# Mutating a minibinder against a Brassica RNase H protein

The target was an RNase H type-1 domain-containing protein from Brassica.

Target sequence: MLCYVDGAWDAITRNCGTDGIFSGEGSRAYPDPISDSRRFVSSALMAECLAIRSAVMYAASLNIKSLVILSDSQSLVKLLKERGSVPALFGILFDIYHFSLLFDVIFFSYVPCLSNVMADSVAKLALSLLNLTSSNGV

Starting binder: MESLEELLEAARRLRDASRSLPPEIRRRFDDFYDYMREEARKARSPEEREEVFQELRQQFSDASATFARALLRA

This is the structural model for those sequences.
């Protein structure tokens, strides 16, 4: 099972939009896309990390045993492969590592931004919708 | 939890509780507490303090869930 993720962050509103788009090989059905938004996000890196956590947790809840997470964040993919930590992301990263144990196989892989256009568009849409309804846009 | 000061007190208690956990996990909770203190120190205006409070509250919620999961593994 493949999942393309993205997180879009607005530095002014501090809102983010996140998504995950699943793709399976062969004829088997794959999950519908996931999308969410969150206020009070401190960085673009945190937005991307939140997107990965949502995808991993959702895939685990569906009992998916083989997963590849595809992200256009080289720095975050490197961090996850090294099982590293950043204080601001501590809880999010721990969840990713904790739920990763439920898979037989899980990989984090880089994809270029041009190969992640649909995930980027869905994340930006979620962000835009939150921006319209946030305290600044009420 | 209604203020940055109350949040930092809760974070301090979480750090102190983490001392029962394995050293590597304990260190990450120490680093998280130090990070929260530094971010709180940087916020000077009422607007900055409210923004930092809301952001740290979300991050603290994640860290509290992490502590509960780490404790259940012990």
């Amino acid at each position: 099972m493949l999942c393309y993720v993205d997180g879009a962050w607005d530095a002014i509103t501090r809102n983010c939009g996140t998504d995950g788009i699943f793709s399976g090989e062969g004829s088997r059905a794959y999950p519908d896309p996931i999308s969410d938004s969150r206020r009070f996000v401190s960085s673009a890196l945190m937005a991307e990390c939140l997107a990965i956590r949502s995808a991993v947790m959702y895939a685990a809840s569906l009992n998916i045993k083989s997963l590849v997470i595809l992200s256009d964040s080289q720095s975050l993919v490197k961090l996850l492969k090294e099982r590293g930590s950043v204080p601001a992301l501590f809880g999010i990263l721990f969840d990713i590592y904790h739920f990763s144990l439920l898979f037989d196989v899980i990989f984090f892989s880089y994809v270029p931004c041009l190969s992640n256009v649909m995930a980027d568009s869905v994340a930006k849409l979620a962000l835009s919708l939150l921006n319209l309804t946030s305290s600044n846009g009420v | 939890m209604e203020s940055l000061e109350e949040l930092l007190e809760a974070a301090r208690r979480l750090r102190d509780a983490s001392r029962s956990l394995p050293p590597e996990i304990r260190r990450r909770f120490d680093d998280f507490y130090d990070y929260m203190r530094e971010e709180a120190r940087k916020a000077r205006s009422p607007e900055e303090r409210e923004e930092v409070f809301q952001e740290l509250r979300q991050q603290f919620s994640d860290a509290s869930a992490t502590f509960a999961r780490a404790l259940l593994r012990a």

Nothing was measured in the lab: every structure and every outcome was a computed prediction.

## Step 1: Arg28Leu

Arg28, in the binder's second helix, rested against target Ser85 and Phe90. The predicted effect of Arg28Leu on affinity was detrimental, so the starting design remained the baseline. The variant could not be placed reliably on the target; perhaps branched leucine fitted less easily than flexible arginine.

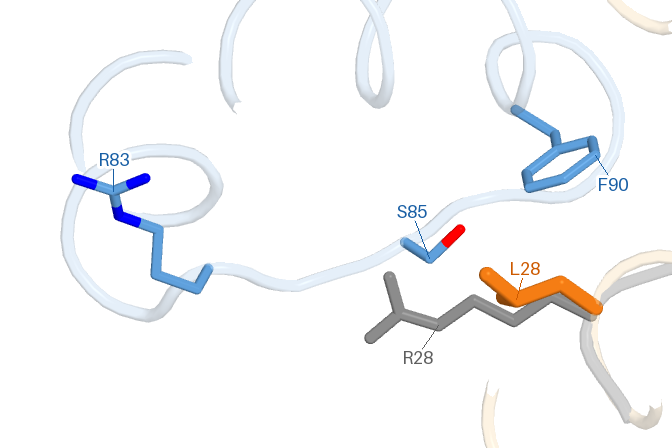
Arg28Leu laid onto the baseline pose, with the old side chain gray, the new one orange, and target Arg83, Ser85 and Phe90 blue. Here and below, any dashes link polar atoms that lie close in one sampled model; the text follows the consensus of the predictions, so the two can differ.

## Step 2: Phe32Thr

One turn along, binder Phe32 also touched target Phe90. Phe32Thr was predicted to make the design bind far worse and was discarded. No dependable pose emerged, but small, polar threonine probably could not replace the packing between aromatic rings.

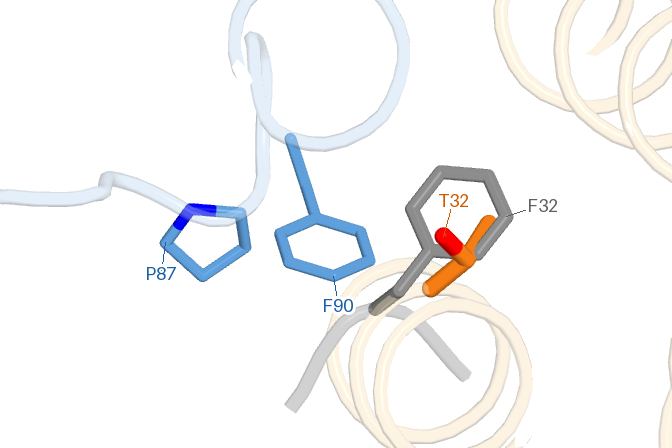
Phe32Thr beside target Pro87 and Phe90.

## Step 3: Glu55Gln

Glu55, in the binder's third helix, formed a salt bridge with target Arg14 and touched Phe40 and Ser42. Glu55Gln left predicted affinity about as it was, and the baseline stood. Glutamine hydrogen-bonded to Arg14 and kept Ser42 but lost Phe40, while binder Glu51 stopped packing against Arg14. A new hydrogen bond from binder Gln59 to the backbone of target Ala88 may have offset these losses.

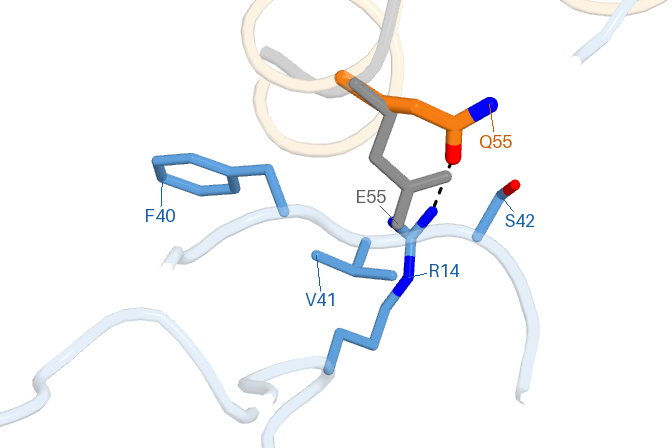
Glu55Gln with target Arg14, Phe40, Val41 and Ser42.

## Step 4: Gln59Met

Binder Gln59, also in the third helix, lay against target Met46. No real effect on affinity was expected from Gln59Met, and it was not kept. Methionine touched both Met46 and target Ala88, a reasonable nonpolar match that apparently offered little over glutamine.

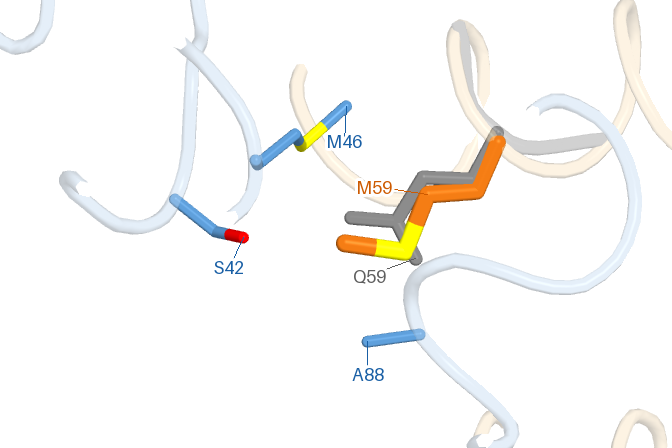
Gln59Met near target Ser42, Met46 and Ala88.

## Step 5: Glu55Asp

This mutation shortened binder Glu55, the partner of target Arg14, Phe40 and Ser42, while preserving its charge. Glu55Asp made the design bind worse in the prediction and was dropped. Its pose was uncertain, but aspartate may have lacked the reach to engage this patch.

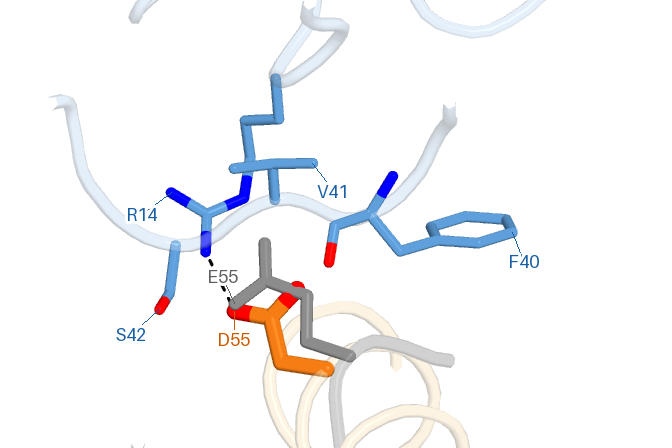
Glu55Asp with target Arg14, Phe40, Val41 and Ser42.

## Step 6: Tyr35Trp

Tyr35, in the binder's second helix, covered Pro87 and Ala88 on a target helix. Tyr35Trp greatly weakened predicted affinity, so tyrosine stayed. The new contacts could not be read reliably, though the larger double ring may have been too bulky.

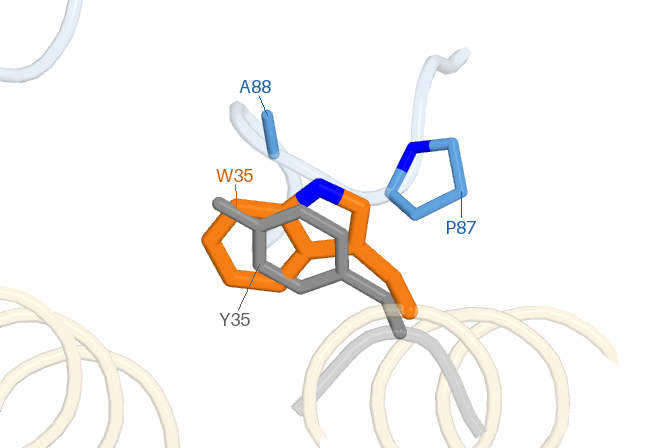
Tyr35Trp beside target Pro87 and Ala88.

## Step 7: Tyr35Ile

Isoleucine next replaced the binder's Tyr35 ring over target Pro87 and Ala88. The computed effect on affinity was strongly detrimental, and the baseline held. Without a trustworthy pose, the cause could only be inferred: flat aromatic rings stack well on proline, and isoleucine offered no such face.

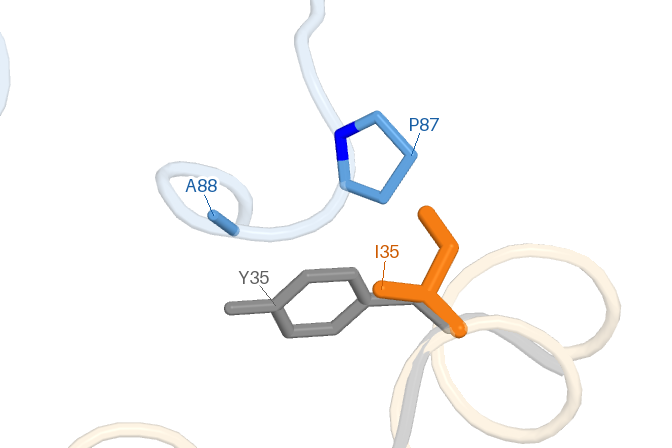
Tyr35Ile laid onto the baseline pose, with target Pro87 and Ala88.

## Step 8: Phe32Leu

Binder Phe32, which leaned on target Phe90, became a smaller hydrophobic residue. Phe32Leu was predicted to make binding far worse and was set aside. The pose was unresolved, but the result suggested that hydrophobicity could not substitute for the ring's size and shape.

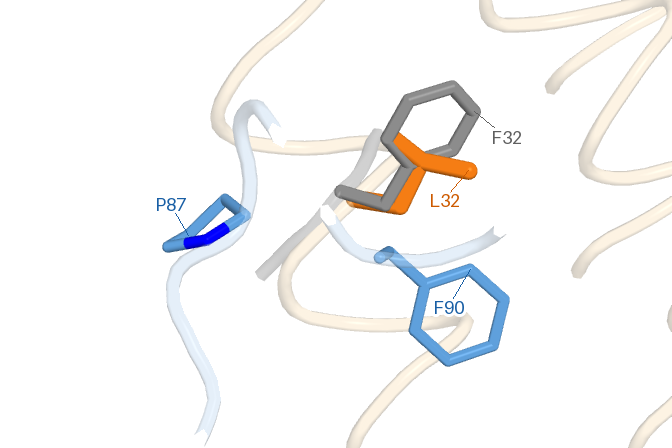
Phe32Leu beside target Pro87 and Phe90.

## Step 9: Phe32Asp

This mutation put a negative charge where binder Phe32 met target Phe90. Phe32Asp sharply weakened modelled affinity and was rejected. No convincing complex was found; aspartate removed the ring and would probably be costly to bury against a nonpolar surface.

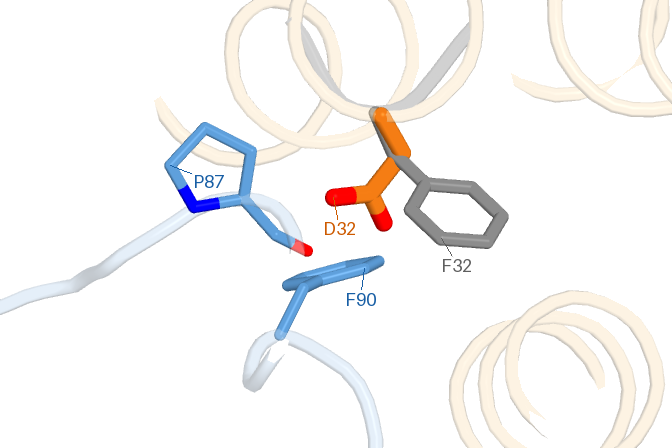
Phe32Asp laid onto the baseline pose, with target Pro87 and Phe90.

## Step 10: Arg28Gly

Arg28Gly removed the binder side chain that contacted target Ser85 and Phe90. Its predicted effect on affinity was strongly beneficial, and the variant became the baseline. Glycine only grazed Phe90, and binder Gln58 lost contact with target Arg38, so the contacts did not explain the gain. Removing bulk that both arginine and leucine carried may have let the helix settle more comfortably.

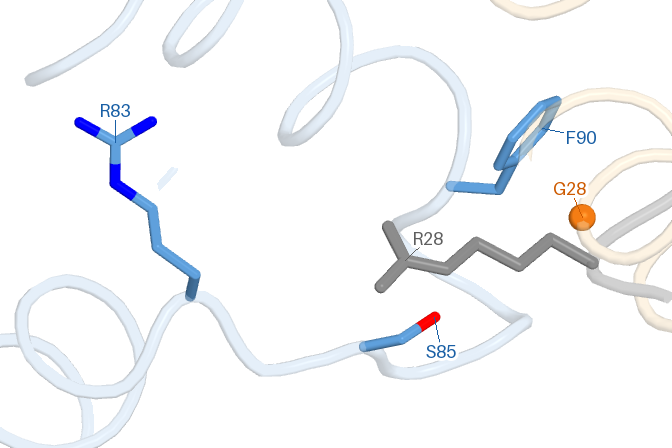
Arg28Gly near target Arg83, Ser85 and Phe90.

## Step 11: Gln58Met

Gln58, in the binder's third helix, now touched only target Phe40. Gln58Met was predicted to make the design bind far better and joined Gly28 in the baseline. Methionine kept Phe40 and restored the contact with target Arg38. Its flexible, nonpolar chain probably suited both the aromatic ring and arginine's hydrocarbon stem.

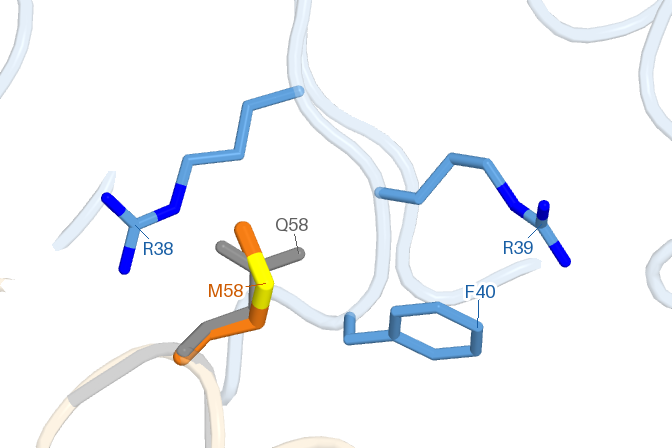
Gln58Met with target Arg38, Arg39 and Phe40.

## Step 12: Glu55Gln

Binder Glu55 still paired with target Arg14 and touched Phe40 and Ser42. On this baseline, Glu55Gln greatly weakened predicted affinity and was not adopted. Glutamine again traded the salt bridge for a hydrogen bond, kept Ser42 and lost Phe40, while binder Gln59 bonded to the backbone of target Ala88. These changes resembled step 3 and did not explain the different outcome, which apparently depended on the surrounding sequence.

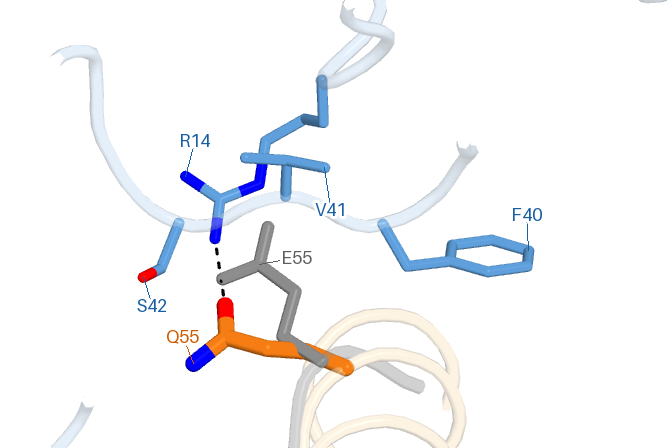
Glu55Gln among target Arg14, Phe40, Val41 and Ser42.

## Step 13: Tyr35Trp

Binder Tyr35, still over target Pro87 and Ala88, was enlarged again. The expected effect of Tyr35Trp on affinity was strongly detrimental, leaving the baseline unchanged. Tryptophan retained both partners, but binder Asp62 lost its packing against target Gly91, hinting that the bigger ring disturbed the fit elsewhere.

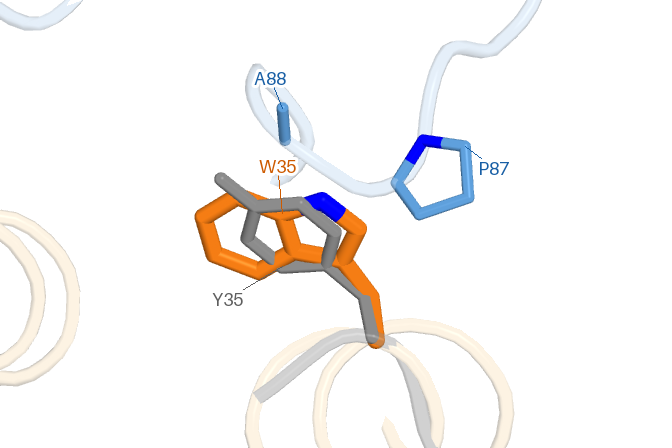
Tyr35Trp with target Pro87 and Ala88.

## Step 14: Thr66Ser

Thr66, in the binder's third helix, touched target Phe90 and Phe94 and hydrogen-bonded to the Gly91 backbone. Thr66Ser made the design bind better in the prediction and was carried forward. Serine gave up Phe90, kept the other interactions and added a hydrogen bond to target Asp95. Losing the methyl group may have freed the hydroxyl to reach both polar partners.

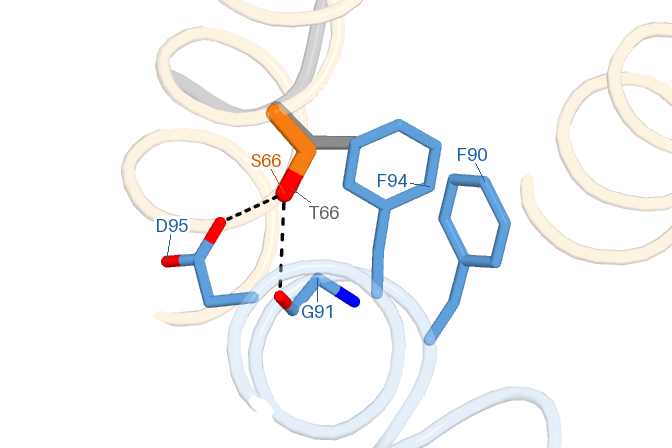
Thr66Ser with target Phe90, Gly91, Phe94 and Asp95.

## Step 15: Glu55Leu

A nonpolar residue replaced binder Glu55, with its salt bridge to target Arg14 and its contacts with Phe40 and Ser42. Glu55Leu left computed affinity essentially unchanged, so glutamate stayed. Leucine lost Arg14 but lay along target loop residues Phe40, Val41 and Ser42. That broader packing, which glutamine had lacked, may have compensated for the missing charge.

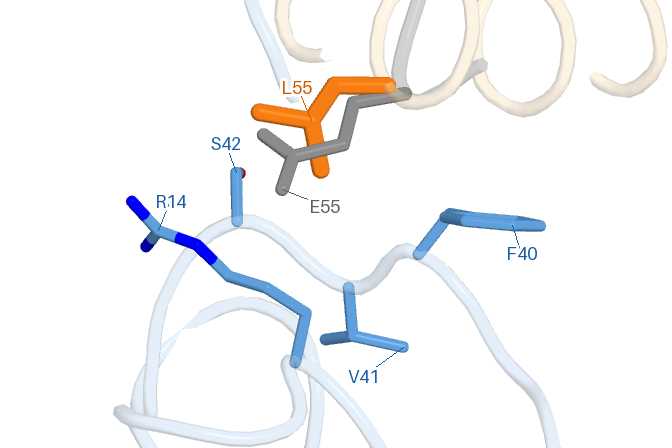
Glu55Leu with target Arg14, Phe40, Val41 and Ser42.

## Step 16: Asp30Gly

Asp30, in the binder's second helix, had no consistent target partner. Asp30Gly had no appreciable predicted effect on affinity and was not retained. Glycine made no lasting contact either, which probably explained the tolerance.

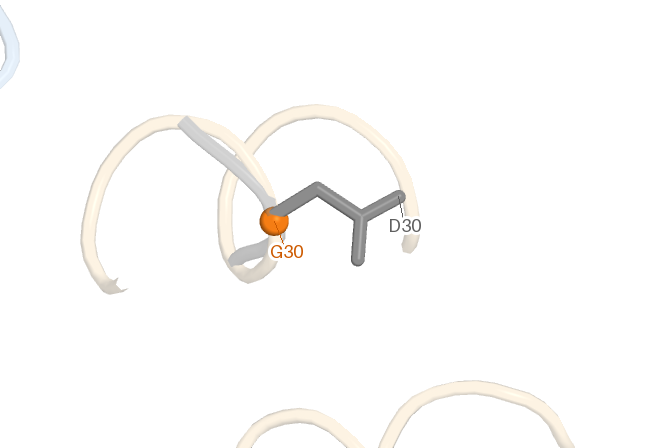
Asp30Gly, with no target residue close enough to draw.

## Step 17: Asp31Glu

Neighbouring binder Asp31 only brushed target Pro87. With Asp31Glu, the design was expected to bind much as before, and the baseline was kept. Glutamate found no stable partner, suggesting that the original contact contributed little.

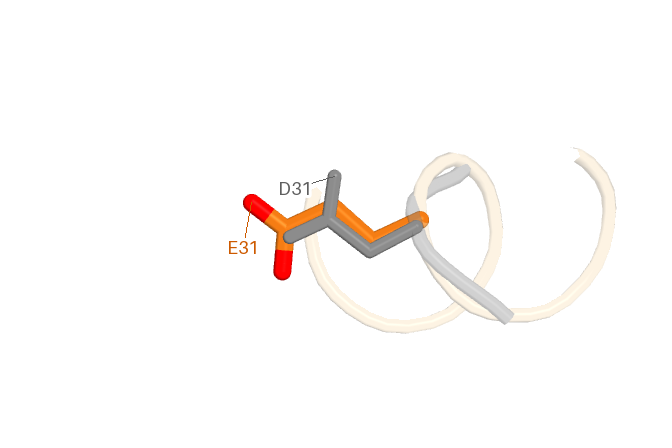
Asp31Glu, with no target residue near enough to show.

## The resulting design

The best design combined Arg28Gly, Gln58Met and Thr66Ser. It had a confidently modelled interface and was predicted to bind far better than the starting binder.

Final binder: MESLEELLEAARRLRDASRSLPPEIRRGFDDFYDYMREEARKARSPEEREEVFQELRMQFSDASASFARALLRA

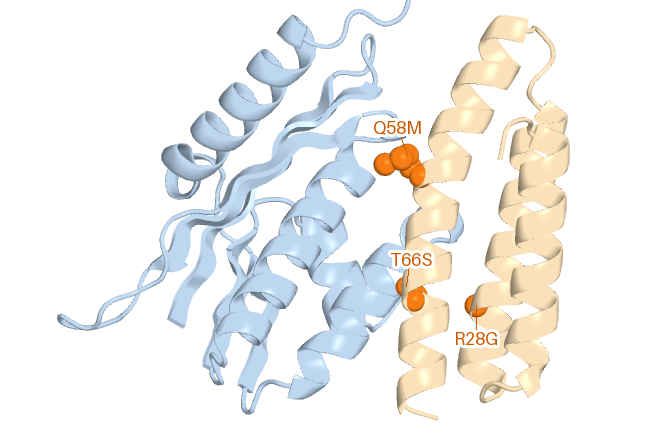
The final complex, with the target pale blue, the binder pale orange and the mutated side chains as orange spheres.

## What the predictions favored

On the binder's second helix, the predictions favored Phe32 against target Phe90, and Tyr35 over target Pro87 and Ala88. Every replacement tried at these positions was very costly, including hydrophobic ones. Binder position 28 did best with no side chain, and worse with leucine than with arginine.

On the third helix, they favored nonpolar Met58 against target Arg38 and Phe40, and the small hydroxyl side chain of Ser66 bonding to target Gly91 and Asp95. Binder position 55 accepted glutamate or leucine, both of which reached target Phe40, whereas aspartate and, on the improved baseline, glutamine were best avoided. The substitutions tried at binder positions 30, 31 and 59 mattered little.

The final model also held salt bridges from binder Glu51 to target Arg14, binder Asp62 to target Arg38 and Arg53, and binder Arg69 to target Asp95, along with packing of binder Phe29 against target Phe90. These positions were never mutated, so their importance remained untested. Overall, the predictions favored closely fitting aromatic rings, with little bulk beside them, flanked by complementary charges.